Changing a nanobody against a viral A-type inclusion protein from Mucilaginibacter

The nanobody covered a helical surface of this protein, where nonpolar patches lay among polar and charged side chains. All structures and binding changes here are a computational model's predictions, not observations.

Target, possibly one domain of the protein: MKHLPILALIALLFFSCKDNTRDEKALLSDILKVHDKVMMKDEALMKNKSRVDSLLKLPAKDTTEKAALKSIGMKLTAADDTMGSWMNKFQTDMSGKSHDEVIKYYTDQKKQVMAVDSLVNTAISDADKYFSTHK

Starting nanobody: QVQLVETGGGSVQAGDSLTLSCAASERISSFLIMGWYRQVPGKEREPVAALLTLPDKANYADSVEGRFTISRDNAKNTMYLRMSSLKPEDTAVYYCAALRYSSDSGLEDYWGQGTQVTVSS

Backbone model:
Amino acid sequence: MKHLPILALIALLFFSCKDNTRDEKALLSDILKVHDKVMMKDEALMKNKSRVDSLLKLPAKDTTEKAALKSIGMKLTAADDTMGSWMNKFQTDMSGKSHDEVIKYYTDQKKQVMAVDSLVNTAISDADKYFSTHK
Amino acid sequence: QVQLVETGGGSVQAGDSLTLSCAASERISSFLIMGWYRQVPGKEREPVAALLTLPDKANYADSVEGRFTISRDNAKNTMYLRMSSLKPEDTAVYYCAALRYSSDSGLEDYWGQGTQVTVSS
């Protein structure tokens, strides 16, 4: 029953005129999958940022803890700023663009959203590790 | 391999200004974040300033906000830290740092070797 995907791939090779937009749609789909992953992490990012900011207002027990919290706080802020900027600037309306222009834009945007995802993951992971080893 | 080289450190009096430079061996527009850290002997490195590429935005540690300005010149592949109203507590080794994303290795950080800033009262 599940042999239809292989036949569909062979049929698509015989209809080469569809290839112009199939690559564009595949890149956009990849971008949107990463976008959805990043959006699911927004709550964790904001929770960790709020927690770090609150702790930085308290008297530090030692300078090592304060330096670590400052570093984590700046990473969380950088991740949040970069995510927000990318979300604001990303455009899906490619009206009037050539195939090559669309491929170039989506290829660049895919790299950028993967960078955003890595920043967000690293900032959250660093914060979670700090909190798991401190109180 | 990316190389970062700091220049502009030195000894000054409290209230003076200094500008640090960080020259990169590659285009600085390819970095996701550039910034400055500082370290006093026997203490941990602490962040001073960060310059994001997306957005083009500067973030500062509370202790330097209003006194220090981070900037870049993409044509010269150089980032700057303009430090004004220097205080003895700004005495440290200042390190340039950069963060890059690549599809192969993810996030990679790079560090300069540091430049000494000494502020006498």
């Amino acid at each position: 029953m599940k042999h239809l995907p292989i036949l569909a791939l062979i049929a698509l090779l015989f209809f080469s005129c569809k290839d112009n937009t199939r690559d564009e749609k595949a890149l956009l789909s990849d971008i949107l999958k990463v976008h959805d992953k990043v959006m699911m992490k927004d709550e964790a990012l904001m929770k960790n940022k709020s927690r770090v900011d609150s702790l930085l207002k308290l008297p530090a027990k030692d300078t090592t803890e304060k330096a670590a919290l400052k570093s984590i706080g700046m990473k969380l802020t950088a991740a949040d700023d970069t995510m927000g900027s990318w979300m604001n600037k990303f455009q899906t309306d490619m009206s009037g663009k050539s195939h090559d222009e669309v491929i170039k834009y989506y290829t660049d945007q895919k790299k950028q959203v993967m960078a955003v995802d890595s920043l967000v993951n690293t900032a959250i992971s660093d914060a979670d590790k700090y909190f798991s080893t401190h109180k | 391999q990316v190389q970062l080289v700091e220049t502009g450190g030195g000894s000054v009096q409290a209230g003076d200004s200094l500008t640090l430079s960080c020259a990169a061996s590659e285009r600085i527009s390819s970095f996701l974040i550039m910034g400055w850290y500082r370290q006093v002997p026997g203490k941990e490195r602490e962040p001073v300033a960060a310059l994001l590429t997306l957005p083009d935005k500067a973030n500062y540690a509370d202790s330097v906000e209003g006194r220090f300005t981070i900037s870049r010149d993409n044509a010269k592949n150089t980032m700057y830290l303009r430090m004004s109203s220097l205080k003895p507590e700004d005495t440290a080794v200042y390190y340039c740092a950069a963060l890059r994303y690549s599809s192969d290795s993810g996030l990679e950080d790079y560090w300069g070797q540091g430049t000494q800033v000494t502020v006498s009262s």

Residues are numbered sequentially along each chain, not by an antibody scheme. Each mutant was built on, and compared with, the best design so far, called the working design.

1. With N59->M/Y101->I, predicted affinity was far lower. In CDR2, methionine rested against target M74, T77 and A78, where asparagine had only grazed the surface. In CDR3, tyrosine had covered target M114, A115 and S118, but isoleucine reached only A115. Binder E46 also lost its salt bridge to target K70. These losses may have outweighed the gain.

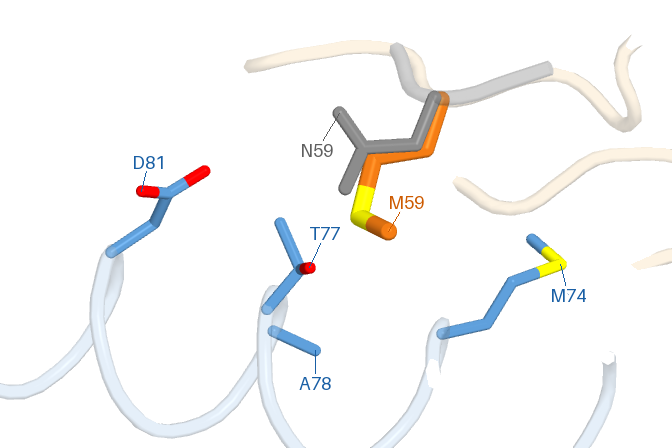
N59->M beside target M74, T77, A78 and D81, with the old side chain gray, the new one orange and target residues blue. Only one of the repeated predictions is pictured each time, with dashes for its possible hydrogen bonds; the discussion ignores those that don't recur across predictions.

2. The I33->R/L54->E mutant was expected to be a much weaker binder, and the model could not place it reliably. I33 in CDR1 had touched target L119, while L54 in CDR2 lay against target S85 and W86. Charged groups are costly to bury, so either change could have been responsible.

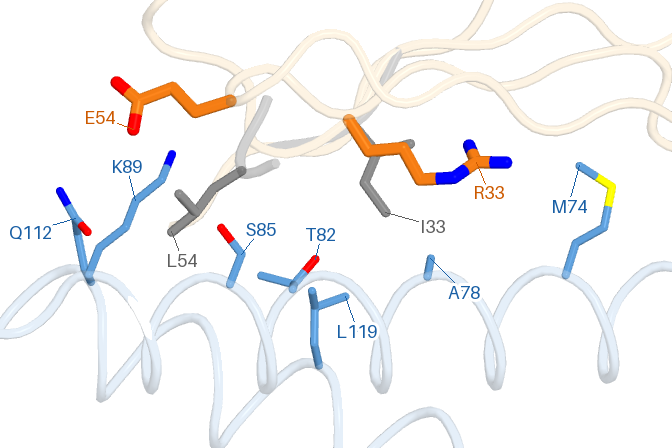
I33->R/L54->E laid onto the earlier design's pose, near target T82, S85, K89 and L119.

3. S29->D/A50->I raised predicted affinity and became the working design. Position 29 in CDR1 made no lasting contact either way. In CDR2, isoleucine packed against target M74, which alanine had scarcely reached. That nonpolar contact plausibly helped, though neither change was tested alone.

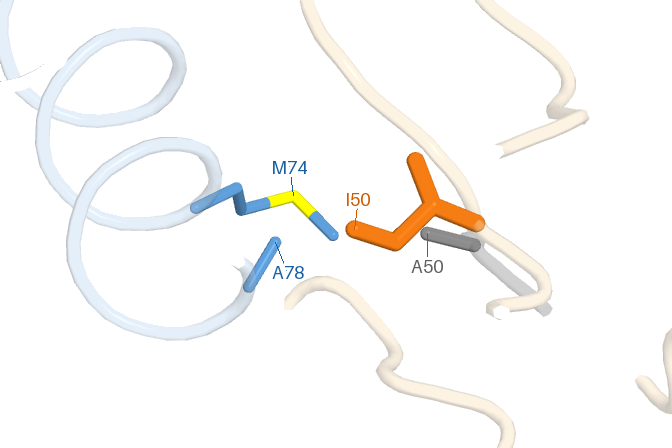
A50->I beside target M74 and A78.

4. P55->A was more likely to bind, by the model, and was carried forward. Alanine only brushed target D81 and S85, where this CDR2 proline had packed. However, neighbouring binder L54 traded its backbone hydrogen bond to target T82 for one to K89, and its contact with target W86 for Q112. Removing the rigid ring probably let the loop settle differently.

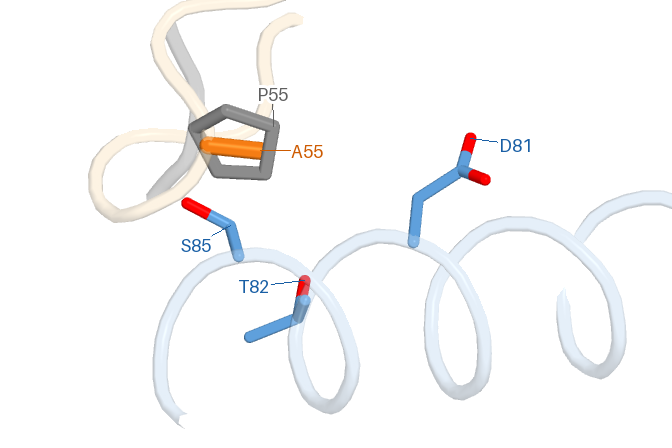
P55->A beside target D81, T82 and S85.

5. For L54->Y, predicted affinity fell sharply and no dependable binding pose emerged. Leucine had fitted against target T82 and Q112, its backbone hydrogen-bonded to target S85 and K89. The larger aromatic ring may not have fitted that space.

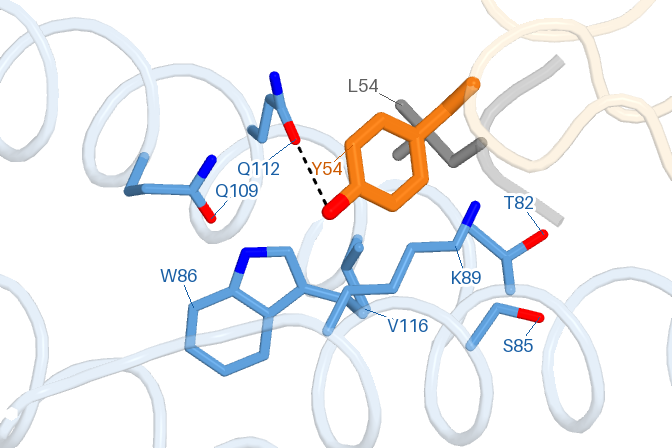
L54->Y among target T82, W86, K89 and Q112.

6. L54->Q/A55->K was far less likely to bind, by the model, which found no convincing placement. Glutamine brought a polar amide to leucine's site by target T82 and Q112, while lysine added length and charge near target D81 and S85. This mutant could not separate the two effects.

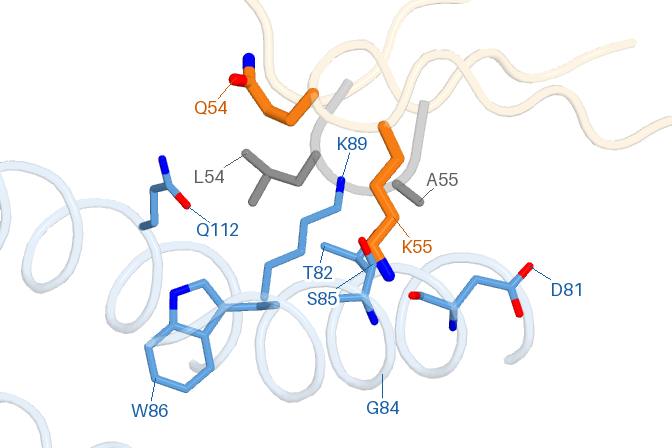
L54->Q/A55->K laid onto the earlier design's pose, near target D81, T82, S85 and Q112.

7. Predicted affinity was much lower with L54->N/L99->A, and the pose was uncertain. L99 in CDR3 had only skimmed target L119. The likelier cause was therefore at binder position 54, where a short polar side chain replaced leucine's packing against target T82 and Q112.

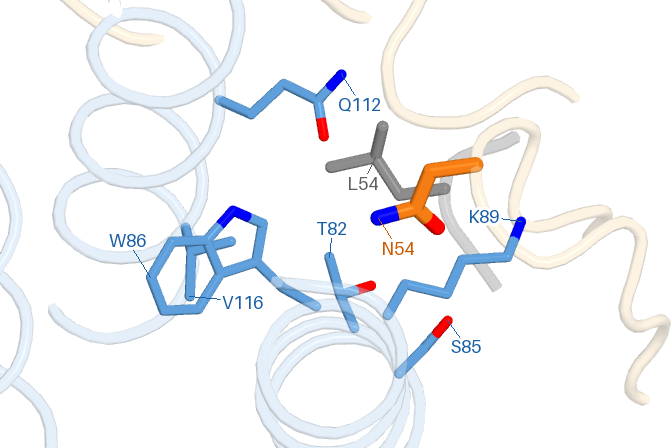
L54->N among target T82, S85, K89 and Q112.

8. A55->K alone was expected to make a much weaker binder, with no reliable pose. Target D81 might have seemed a good partner for lysine, but target K89 was also near this loop, and bulk or repulsion may have dominated. This change could by itself account for the result of mutant 6.

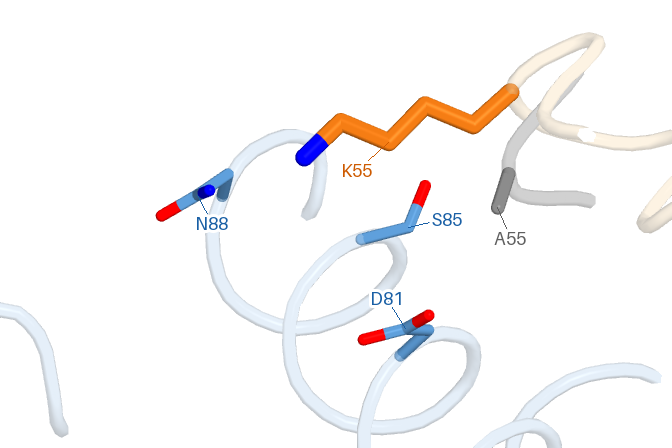
A55->K beside target D81, S85 and N88.

9. N59->T lowered predicted affinity greatly. In the working design, asparagine hydrogen-bonded to target D81, whereas threonine only grazed D81 and M74. Binder L52 lost its contact with D81 too. Threonine seemed too short to keep the bond or supply packing in its place.

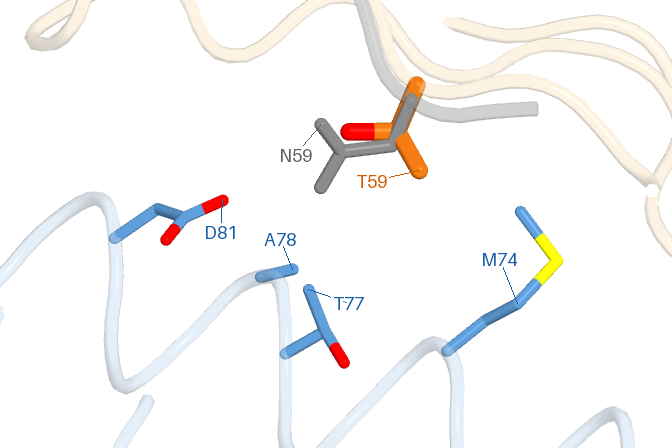
N59->T beside target M74, T77, A78 and D81.

10. The model rated L52->I/A55->P far less likely to bind. Leucine in CDR2 had touched target A78 and D81, but isoleucine, which branches closer to the backbone, kept only D81. Proline leaned on target K89, and binder L54 lost its backbone hydrogen bond to that residue. Both changes may have disturbed the loop's fit.

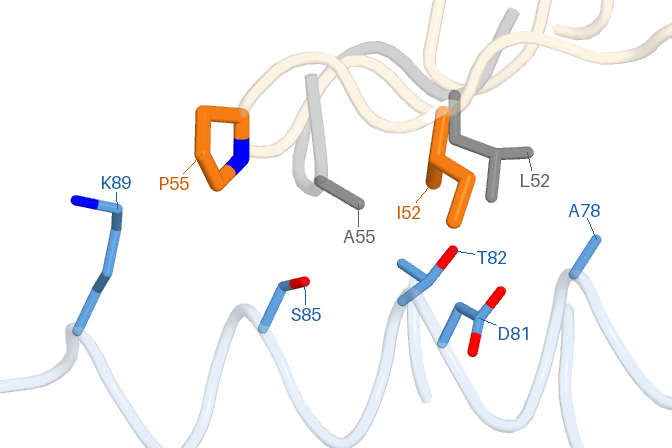
L52->I/A55->P beside target A78, D81, S85 and K89.

11. With L107->N, predicted affinity dropped steeply and the nanobody could not be positioned with confidence. This CDR3 leucine had rested on target S118, near L119 and T122. A polar amide was probably a poor cover for that partly nonpolar patch.

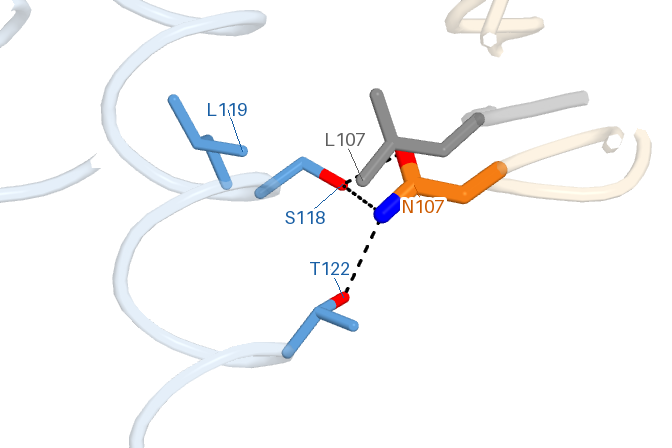
L107->N beside target S118, L119 and T122.

12. L54->P was expected to be a far weaker binder and had no trustworthy pose. Proline restricts the backbone and lacks leucine's reach, which could have compromised both the hydrogen bonds to target S85 and K89 and the packing on T82 and Q112.

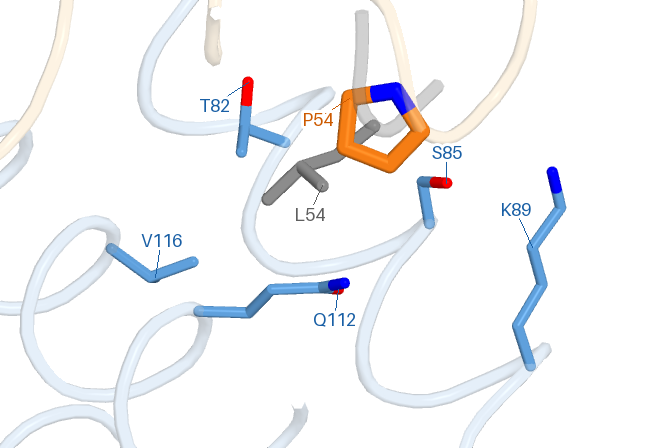
L54->P among target T82, S85, K89 and Q112.

13. A55->P/L99->D gave much lower predicted affinity. With proline back against target D81 and S85, binder L54 returned to its starting contacts, losing target K89 and Q112. Binder N59 lost its hydrogen bond to target D81, and aspartate gave up leucine's faint contact with target L119. The loop's reversion fitted the lesson of mutant 4, although the new charge may have contributed.

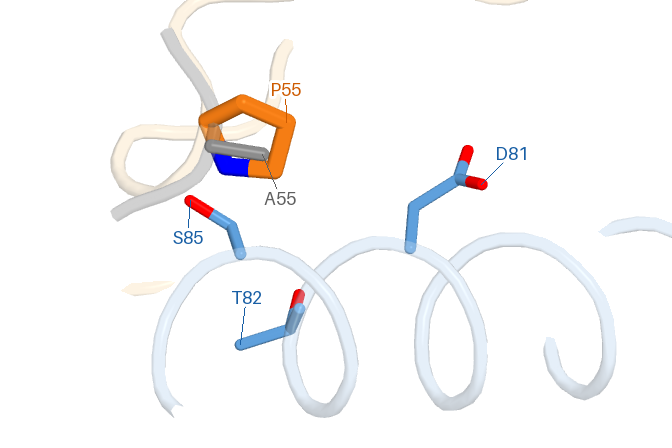
A55->P beside target D81, T82 and S85.

14. I50->A/N59->L was expected to be a stronger binder and became the working design. Alanine gave up the contact with target M74, and binder L52 no longer touched target D81. Leucine exchanged asparagine's hydrogen bond to D81 for packing on target T77 and A78, which may have more than compensated. Methionine had made similar contacts in mutant 1, but alongside a different second change.

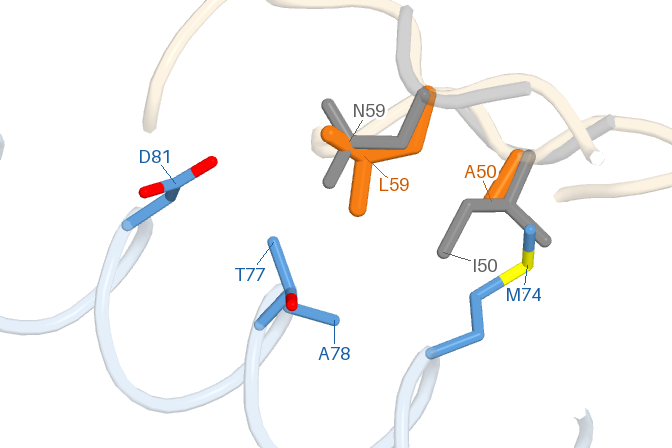
I50->A/N59->L beside target M74, T77, A78 and D81.

15. L54->I/S105->D left predicted affinity about the same and was not adopted. Isoleucine kept the packing on target T82 and Q112 and the backbone hydrogen bond to K89, and also touched W86. Position 105 in CDR3 made no persistent contact before or after. A nonpolar side chain of leucine's size appeared to be tolerated.

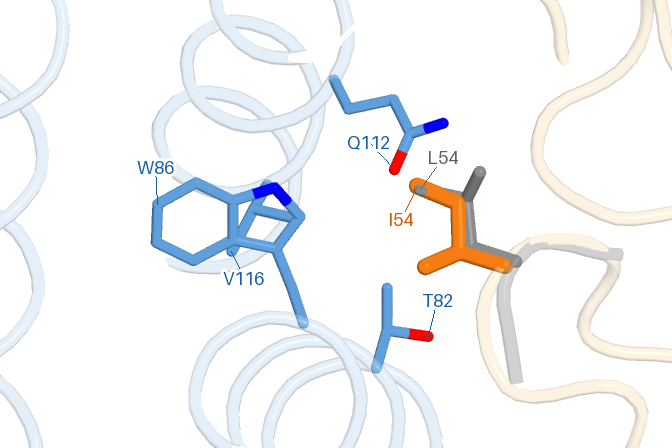
L54->I among target T82, W86, Q112 and V116.

16. A55->P/E108->Y was less likely to bind, by the model. Neither residue at CDR3 position 108 engaged the target steadily. Proline packed on target D81 and S85, and the backbone hydrogen bond of binder L54 switched from target K89 to T82. Binder framework residues E46 and P47 regained target K70, apparently without making up for it.

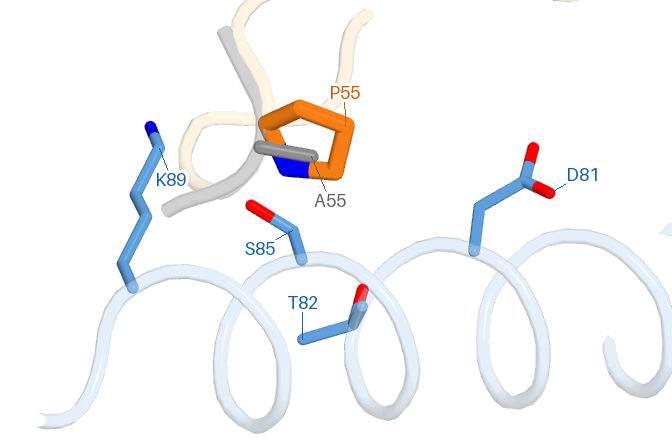
A55->P beside target D81, T82, S85 and K89.

Mutant 14 was the best overall. It differed from the start by S29->D/P55->A/N59->L, had a confidently modelled interface, and was expected to be a much stronger binder.

Final nanobody: QVQLVETGGGSVQAGDSLTLSCAASERIDSFLIMGWYRQVPGKEREPVAALLTLADKALYADSVEGRFTISRDNAKNTMYLRMSSLKPEDTAVYYCAALRYSSDSGLEDYWGQGTQVTVSS

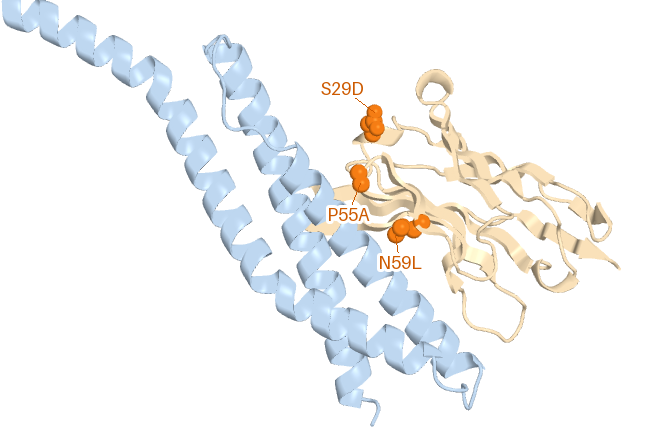
The final complex, with the target pale blue, the binder pale orange and side chains differing from the start as orange spheres.

The predictions favor largely nonpolar coverage of these helices. In CDR2, that means leucine or isoleucine at binder position 54 against target T82 and Q112, with a backbone hydrogen bond to K89, and a small alanine at 55. Binder L52 and L59 cover target A78, L59 also reaches T77, and binder K57 forms a salt bridge with target D81.

Elsewhere, the modelled interface rests on binder L32 and I33 against target L119, aromatic Y101 across target M114, A115 and S118, and nonpolar L107 on target S118. Framework P47 meets target S71 and M74, and framework E44 meets target T64.

In the binder, the predictions argue against tyrosine or proline at 54, proline or lysine at 55, threonine at 59 and asparagine at 107. Polar or charged residues at 33 and 54, and isoleucine at 52 or 101, also look unfavorable, though these were tried only in pairs of changes.